# Tuning a minibinder against a bacterial immunoglobulin-like domain

The target is a bacterial spore germination immunoglobulin-like domain-containing protein from Chloroflexota.

Target sequence: MEFFFPEDNLVRAVPEETHIQTLNAEAYPDGRRVRVNIDITPFQKRPHIEVTLNDGEGEEVASTSFVEPMSWKLEFTMHIRGEIRNPYTLNAKLYYPDDGPSDEPRSITFEVNPPVETAE

Starting minibinder: GLKAQPQIEYFKDGSFDIIVEIEDEEGNVEEYVLEFPAGERYRFRNFGFFIEDKEDAKEFVRWLNSLSAEEIAEVAEEVYEYLQ

Predicted structure:
């Protein structure tokens, strides 16, 4: 009897089992950019991913869309325009449109502190 | 070959950027930032697209993601040059 070991083959998930596995954000020293990393369950069908960035007053200051991306490892930059208002909250949602499944939203909180004084 | 990662970044003032990151086999990364001011309409006759709002941008990126990475890079460069 022949066994398939998980390590020998990449098993790709159906939409109902496709999730955001990891969400990370790192602010650049310039106080204007945030580097985001998203790891997604290796998928059979390309999902949609919406990412939003809210400032410390709850205002959405940026959002990013990935429309059927080719990769399940996304690394990208988001830009902050306007005043720095800590802390920031990054929200990510993975979904399939047209009444398809949606993953549980993910949220992380971080601060943007450029090397000059940040008395805000 | 190349790897391509198109995305759309939206801003509070209604502007948006279509950002196309291209990575070669050696890990070198080139990025095209295609800037679209709020409320302005651009027509790209070579590709049969116009871009004015976020729905247009999403349709354009969906189309980009149907191309090879090499083709995505060519389109991104051409659009970048027209926007300059």
């Amino acid at each position: 009897m022949e066994f398939f070991f998980p390590e020998d083959n990449l098993v790709r998930a159906v939409p109902e089992e496709t999730h955001i596995q990891t969400l990370n954000a790192e602010a650049y020293p310039d106080g204007r950019r945030v580097r985001v990393n998203i790891d997604i369950t290796p998928f059979q069908k390309r999902p949609h991913i919406e990412v939003t960035l809210n400032d410390g007053e709850g205002e959405e200051v940026a959002s990013t869309s990935f429309v059927e991306p080719m990769s399940w490892k996304l690394e990208f930059t988001m830009h902050i325009r306007g005043e720095i208002r800590n802390p920031y909250t990054l929200n990510a949602k993975l979904y399939y449109p047209d009444d398809g499944p949606s993953d549980e939203p993910r949220s992380i909180t971080f601060e943007v502190n450029p090397p000059v004084e940040t008395a805000e | 070959g190349l790897k391509a990662q198109p995305q759309i970044e939206y801003f509070k003032d209604g502007s948006f950027d279509i950002i196309v990151e291209i990575e070669d086999e050696e890990g070198n990364v080139e990025e095209y930032v295609l800037e679209f001011p709020a409320g302005e309409r651009y027509r790209f006759r070579n590709f049969g697209f116009f871009i004015e709002d976020k729905e247009d941008a999403k349709e354009f990126v969906r189309w980009l993601n149907s191309l090879s990475a090499e083709e995505i890079a060519e389109v991104a460069e051409e659009v970048y040059e027209y926007l300059q």

All structures and binding effects described here are computed predictions, not laboratory measurements.

## Step 1: p.Glu9Met

Glu9, on the binder's first strand, lightly brushes the target's Ala62, Ser63, Thr64 and His79. Replacing it with methionine sharply decreases predicted affinity.

Met9 settles against target His79, but a nonpolar chain may be a poor substitute for a carboxylate that can hydrogen-bond with histidine. The starting sequence remains the best design so far.

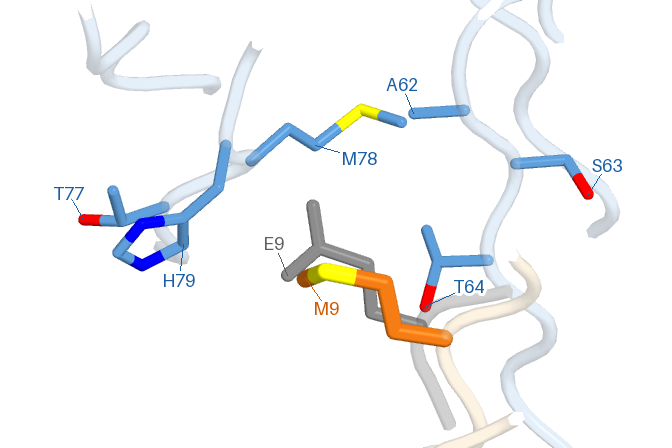
Binder mutation p.Glu9Met, with the old side chain in gray, the new one in orange, and target residues including Ala62, Ser63, Thr64 and His79 in blue. Dashes in these pictures mark polar contacts in a single prediction; only those that persist from model to model count as bonds in the text.

## Step 2: p.Pro6Met

On the same strand, Pro6 makes only glancing contact with target Phe66. With methionine here, predicted affinity is essentially unchanged.

Met6 also just grazes Phe66, so the longer, flexible chain seems to fit without adding anything useful. Proline stays.

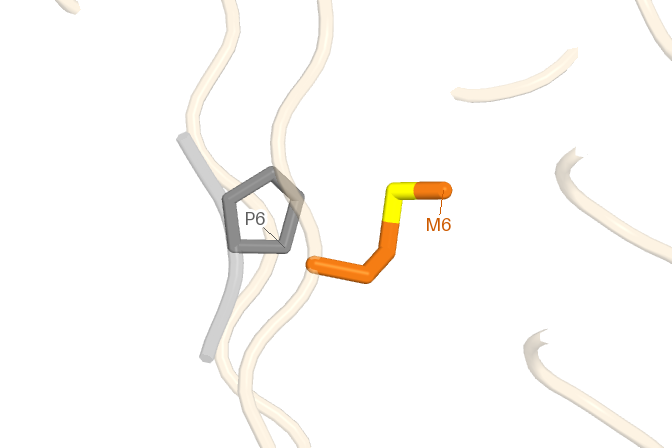
Binder mutation p.Pro6Met, with no target residue near enough to draw.

## Step 3: p.Lys58His

Lys58, in the binder's first helix, forms a salt bridge with target Glu50 and rests against target Val67. Histidine brings a large decrease in predicted affinity and is not kept.

His58 still meets Val67, but the salt bridge is gone, as is the hydrogen bond from binder Tyr10 to target Ser65. Shorter and mostly uncharged, histidine probably cannot stand in for lysine beside an acid.

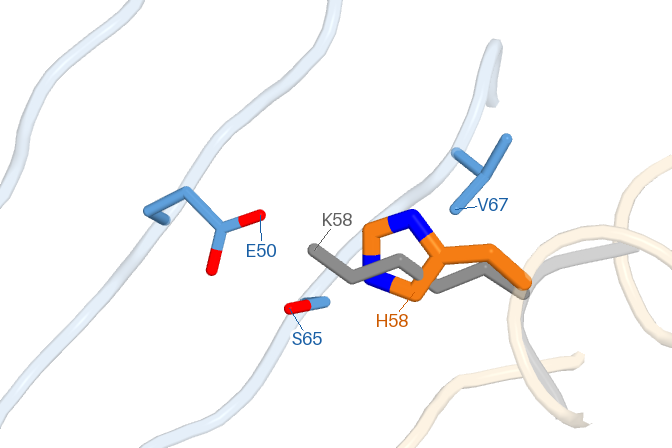
Binder mutation p.Lys58His beside target Glu50, Ser65 and Val67.

## Step 4: p.Ile72Lys

Ile72, in the binder's second helix, only skims target Met70. When it becomes lysine, predicted affinity decreases steeply, so isoleucine stays.

Lys72 finds no lasting partner on the target. Binder Gln5 trades its hydrogen bond to the target's Glu75 backbone for contact with Pro69 and Met70, while binder Arg62 and Asn65 each lose part of their hold. These scattered changes suggest that Ile72 helps position the binding surface.

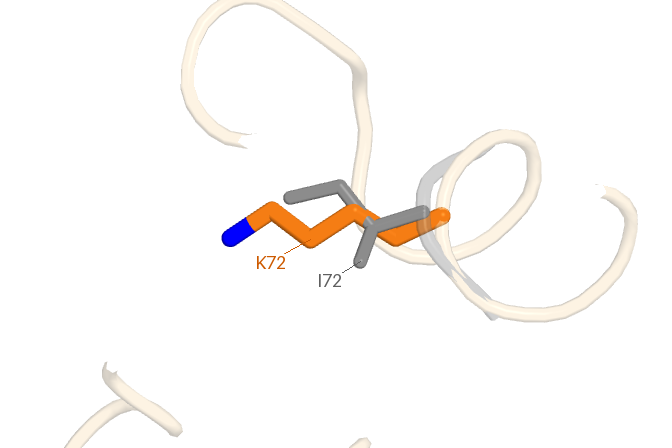
Binder mutation p.Ile72Lys, with the old binder overlaid on the new pose and no target residue close enough to show.

## Step 5: p.Arg62Tyr

Arg62, in the binder's first helix, lies along target Glu68 and forms a salt bridge with it. Predicted affinity decreases greatly with tyrosine, and the mutation is dropped.

Tyr62 merely brushes target Val67. Binder Gln5 also loses its hydrogen bond to target Glu75, and binder Tyr10 lets go of target Ser65. The likely cause is that a neutral ring cannot replace the charge pairing with Glu68.

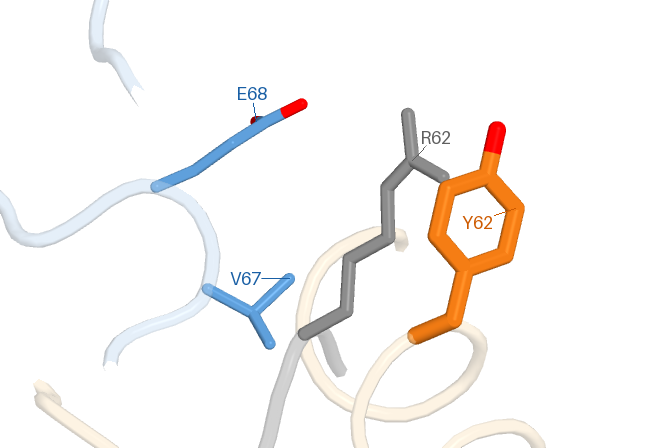
Binder mutation p.Arg62Tyr near target Val67 and Glu68.

## Step 6: p.Ile72Phe

Binder Ile72, with its faint contact to target Met70, now becomes a larger, aromatic residue. The result is a large decrease in predicted affinity.

Phe72 has no stable target contact, and binder Gln5, Arg62 and Asn65 lose the same interactions as with lysine. Hydrophobicity alone appears insufficient, and isoleucine's branched shape may be what matters. Ile72 is retained.

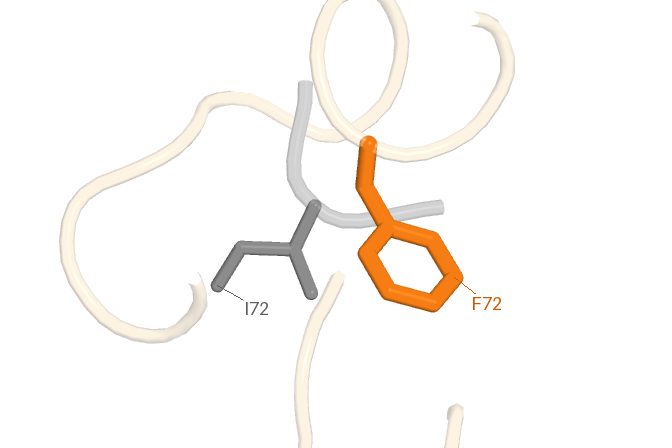
Binder mutation p.Ile72Phe, with the old binder superimposed on the new pose and no target residue within drawing range.

## Step 7: p.Gln5Phe

Gln5, on the binder's first strand, leans on target Phe66 and hydrogen-bonds to the backbone of target Glu75. Phenylalanine decreases predicted affinity substantially.

Phe5 makes no persistent target contact, and a new contact between binder Ile8 and target Ser65 does not compensate. The rigid ring may be too bulky or awkwardly shaped to settle beside Phe66. The starting sequence is still the best design so far.

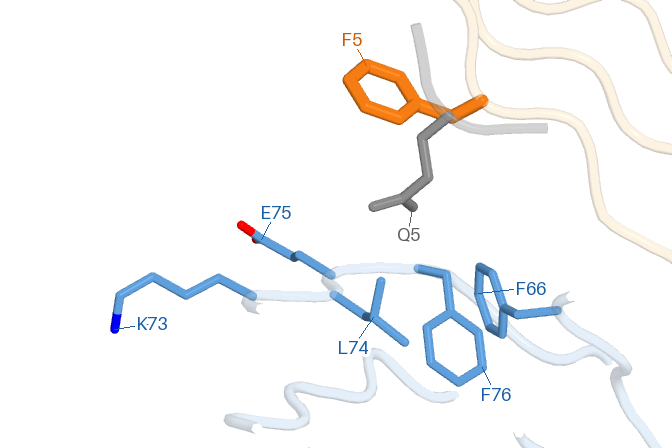
Binder mutation p.Gln5Phe with target Phe66, Lys73, Leu74, Glu75 and Phe76.

## Step 8: p.Gln7Ser

Further along that strand, Gln7 sits against the target's Thr64, Phe66 and Phe76. Shortening it to serine greatly increases predicted affinity.

Ser7 keeps only the Phe66 contact, while binder Phe11 gains one with target Ala62. A smaller side chain may let the strand seat more comfortably against the target, even though the residue itself touches less. This becomes the best design so far, and Ser7 is carried forward.

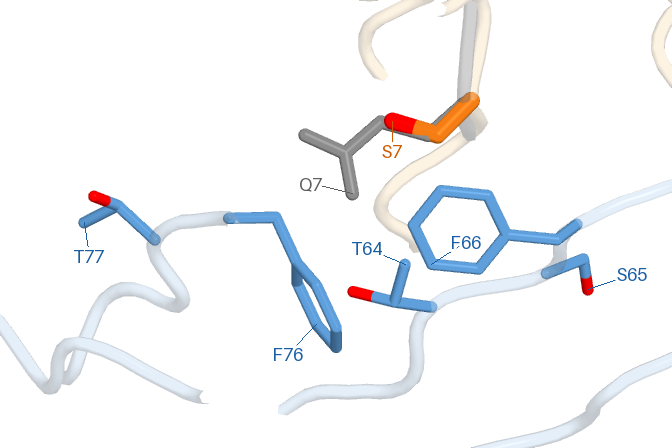
Binder mutation p.Gln7Ser among target residues including Thr64, Phe66 and Phe76.

## Step 9: p.Lys58Leu

In the Ser7 design, binder Lys58 still pairs with target Glu50 and touches target Val67. With leucine in its place, predicted affinity decreases sharply.

Leu58 only grazes target Ser65 and Val67. Binder Lys54 takes up a salt bridge with Glu50, but binder Gln5 and Asn65 lose their hydrogen bonds to target Glu75 and Arg46, respectively. A charge supplied from elsewhere apparently cannot replace Lys58, which stays.

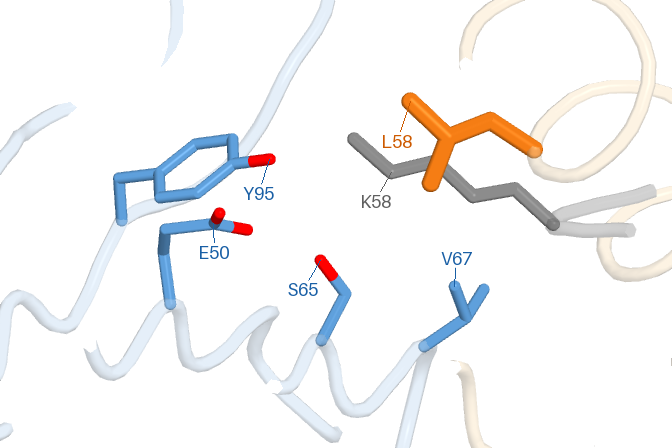
Binder mutation p.Lys58Leu facing target Glu50, Ser65, Val67 and Tyr95.

## Step 10: p.Lys58Tyr

The same binder lysine, spanning target Glu50 and Val67, is exchanged for tyrosine. Predicted affinity decreases by a wide margin, and the mutation is discarded.

Tyr58 lies against target His48 and Val67 but forms no salt bridge. Histidine, leucine and tyrosine all give up that interaction, which points to positive charge as the important feature here.

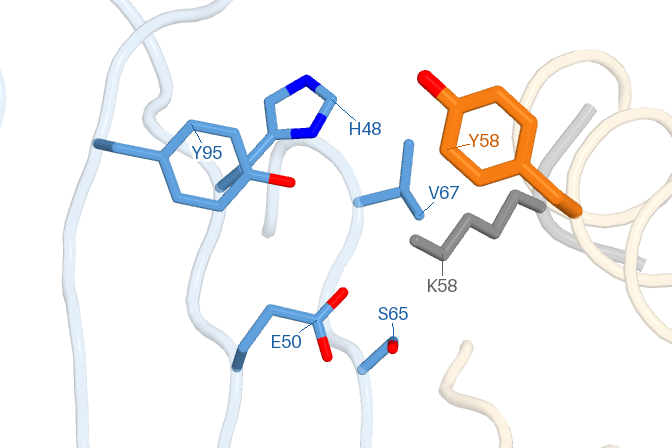
Binder mutation p.Lys58Tyr with target residues including His48, Glu50 and Val67.

## Step 11: p.Tyr10Phe

Tyr10, on the binder's first strand, shares a backbone hydrogen bond with target Ser63 and rests on both Ser63 and Ser65. Phenylalanine removes only its hydroxyl. Predicted affinity decreases steeply, so tyrosine remains.

The backbone bond survives, but the packing against the serines disappears. Binder Glu9 also slips off target His79, and binder Gln5 loses its bond to target Glu75. A polar tip probably suits this hydroxyl-rich surface better than a bare ring.

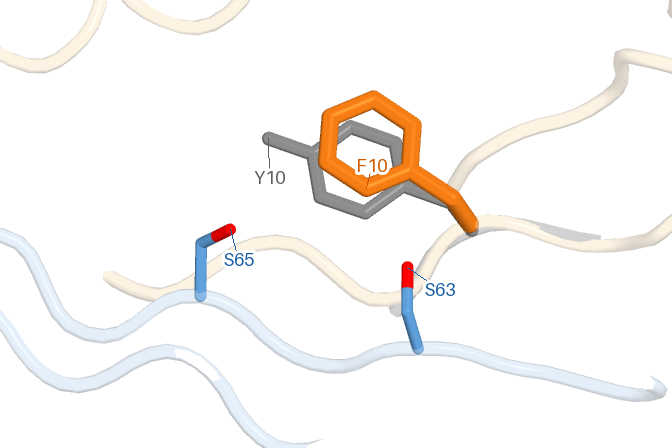
Binder mutation p.Tyr10Phe next to target Ser63 and Ser65.

## Step 12: p.Ser7Pro

Binder Ser7, which touches target Phe66, is changed to proline. A large decrease in predicted affinity follows, and serine is kept.

Pro7 still meets Phe66, but binder Gln5, Tyr10 and Asp13 lose interactions with target Glu75, Ser65 and Arg81, respectively. Proline restricts the backbone and lacks an amide hydrogen, so it may distort the strand. Being small does not seem to be enough.

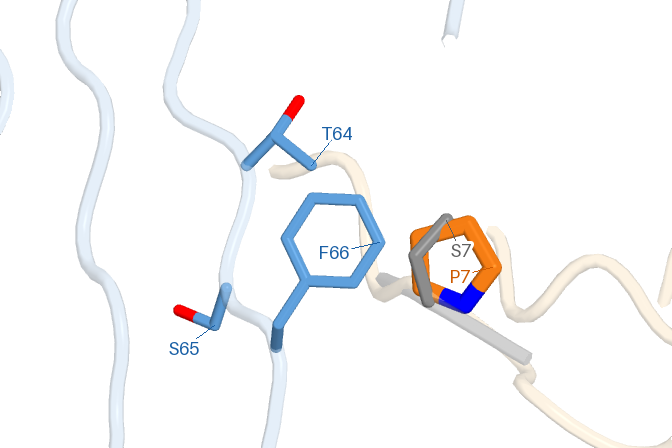
Binder mutation p.Ser7Pro alongside target Thr64, Ser65 and Phe66.

## Step 13: p.Pro6Tyr

Binder Pro6, in slight contact with target Phe66, is replaced by tyrosine. This strongly decreases predicted affinity and is not carried forward.

Tyr6 skims target Ser65, Phe66 and Val67 without settling on any, and binder Lys58 loses its contact with Val67. Since flexible methionine is tolerated here in the starting design, the trouble may be the ring's rigid bulk.

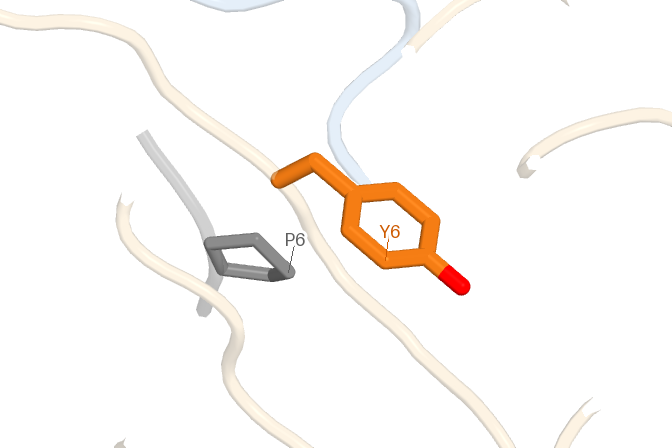
Binder mutation p.Pro6Tyr, with no target residue close enough to appear.

## Step 14: p.Val61Glu

Val61, in the binder's first helix, makes a hydrophobic contact with target Val67. Predicted affinity decreases sharply when glutamate takes over.

Glu61 hydrogen-bonds to the target's Ser65 and Val67 backbone and presses against Phe66 and Val67. Elsewhere, binder Gln5 and Tyr10 lose interactions, and binder Asp17 replaces Asp13 as the partner of target Arg81. Partly burying a charge probably costs more than the new bonds return, and valine stays.

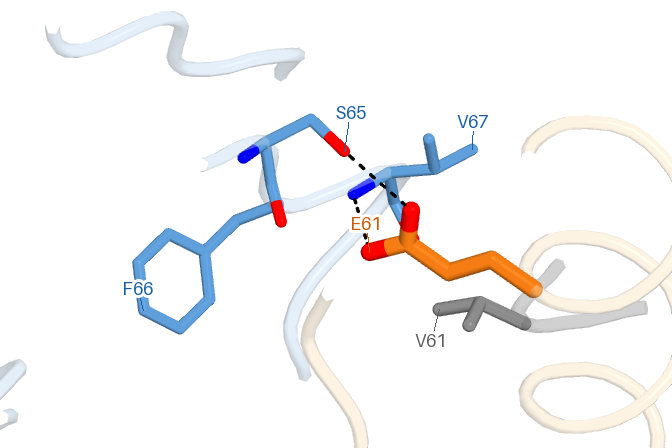
Binder mutation p.Val61Glu against target Ser65, Phe66 and Val67.

## Step 15: p.Asn65Trp

Asn65, also in the first helix, hydrogen-bonds to the backbone of target Val67 and, through its own backbone, to target Arg46. Tryptophan produces a large decrease in predicted affinity and is set aside.

Trp65 keeps a bond to Val67 and spreads over the target loop at Glu68, Pro69 and Met70, but the Arg46 bond is lost. Making room for the big ring may pull the helix out of position.

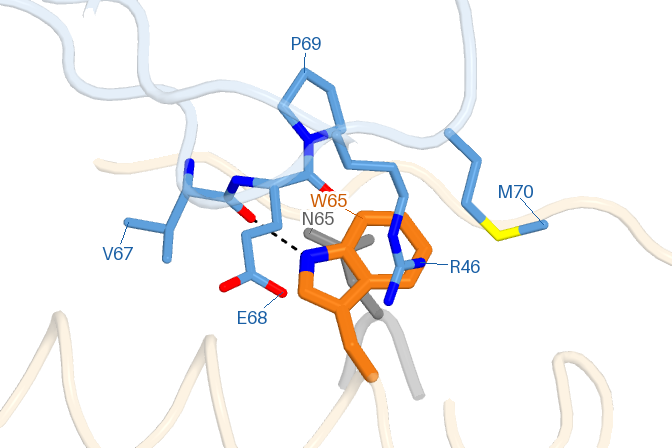
Binder mutation p.Asn65Trp with target Arg46, Val67, Glu68, Pro69 and Met70.

## Step 16: p.Gln5Leu

Binder Gln5 contacts target Phe66 and hydrogen-bonds to the target's Glu75 backbone. With leucine in this position, predicted affinity increases.

Leu5 gives up the hydrogen bond and nestles against target Phe66 and Leu74. This nonpolar patch seems to suit a compact, branched side chain, where the larger phenylalanine finds no steady hold. The best design so far now carries both Leu5 and Ser7.

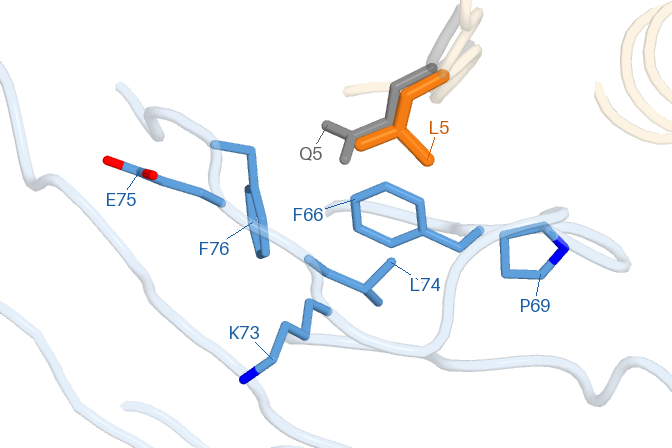
Binder mutation p.Gln5Leu among target residues including Phe66, Leu74 and Glu75.

## Step 17: p.Asn65Tyr

In this design, binder Asn65 keeps its hydrogen bonds to target Arg46 and Val67 and also touches target Glu68. Switching to tyrosine greatly decreases predicted affinity.

Tyr65 covers the target from Val67 to Met70, but the hydrogen bonds vanish. As with tryptophan, broader contact appears to be a poor trade for asparagine's precise polar fit. Asn65 stays.

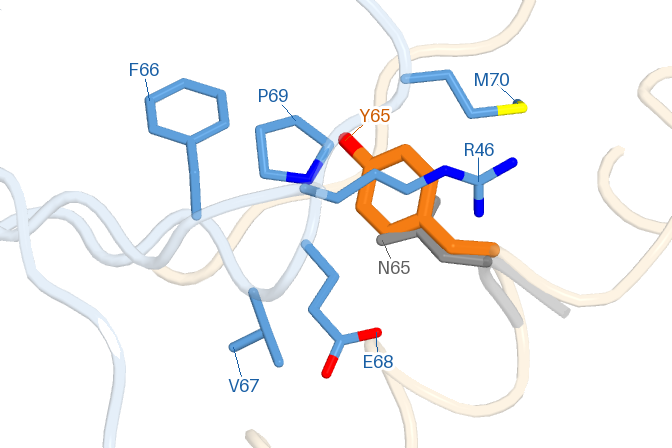
Binder mutation p.Asn65Tyr near target Arg46 and the stretch from Phe66 to Met70.

## Step 18: p.Tyr10Gln

With Leu5 in place, binder Tyr10 holds the target only through its backbone hydrogen bond to Ser63. Glutamine leaves predicted affinity about the same.

Gln10 preserves that bond, and binder Lys54 gains hydrogen bonds to target Ser63 and Ser65. Set beside the phenylalanine result, this suggests that polarity matters more than the ring, although the two mutations are made in different backgrounds. Tyrosine is retained.

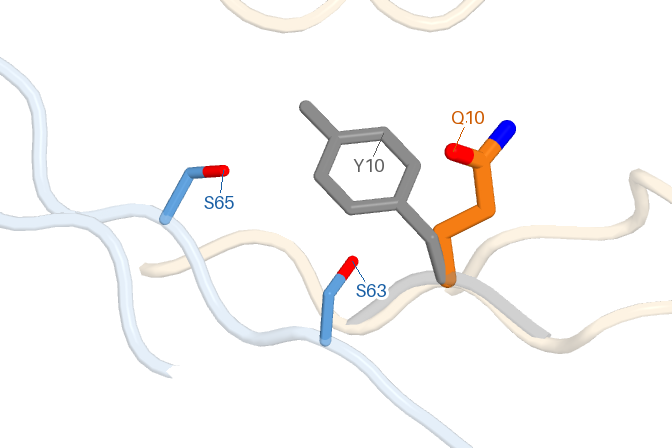
Binder mutation p.Tyr10Gln beside target Ser63 and Ser65.

## The resulting design

The best design overall combines p.Gln7Ser and p.Gln5Leu. Its predicted affinity is far higher than that of the starting binder, and its interface is modelled with confidence.

Final sequence: GLKALPSIEYFKDGSFDIIVEIEDEEGNVEEYVLEFPAGERYRFRNFGFFIEDKEDAKEFVRWLNSLSAEEIAEVAEEVYEYLQ

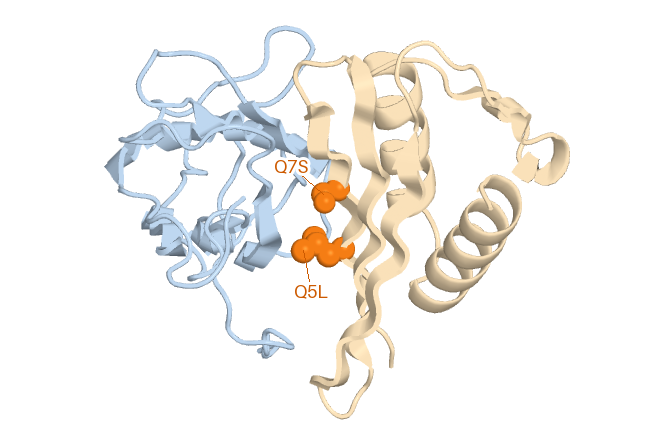
The whole final complex, with the target in pale blue, the binder in pale orange, and the changed side chains, Leu5 and Ser7, as orange spheres.

## What this target wants from a binder

The predictions favor a binder strand that pairs with the target's own, through backbone hydrogen bonds from binder Ile8 and Tyr10 to target Ser65 and Ser63. Along this strand, they prefer leucine at position 5 against target Phe66 and Leu74, a small serine at 7, and a polar-tipped residue at 10. Glutamate is favored over methionine at 9, where it hydrogen-bonds to target His79 in the final model. Next door, binder Phe11 rests on target Ala62, His79 and Arg81.

In the binder's first helix, the predictions favor positive charges at 58 and 62, facing target Glu50 and Glu68. They also favor nonpolar Val61 against target Val67, and a compact Asn65 that bonds to target Arg46 and the Val67 backbone. Salt bridges from binder Lys12 and Asp13 to target Glu59 and Arg81 extend the modelled interface, though no step tests them directly.

The changes to avoid in the binder, according to the predictions, are removing the charges at 58 or 62, adding an acid at 61, putting proline at 7, and introducing bulky rings at 5, 6 or 65. Ile72 is also best left alone, despite its slight contact with the target. Touching more of this surface is no guarantee of higher predicted affinity, and the favored side chains appear to be those that fit while leaving the strand pairing and salt bridges undisturbed.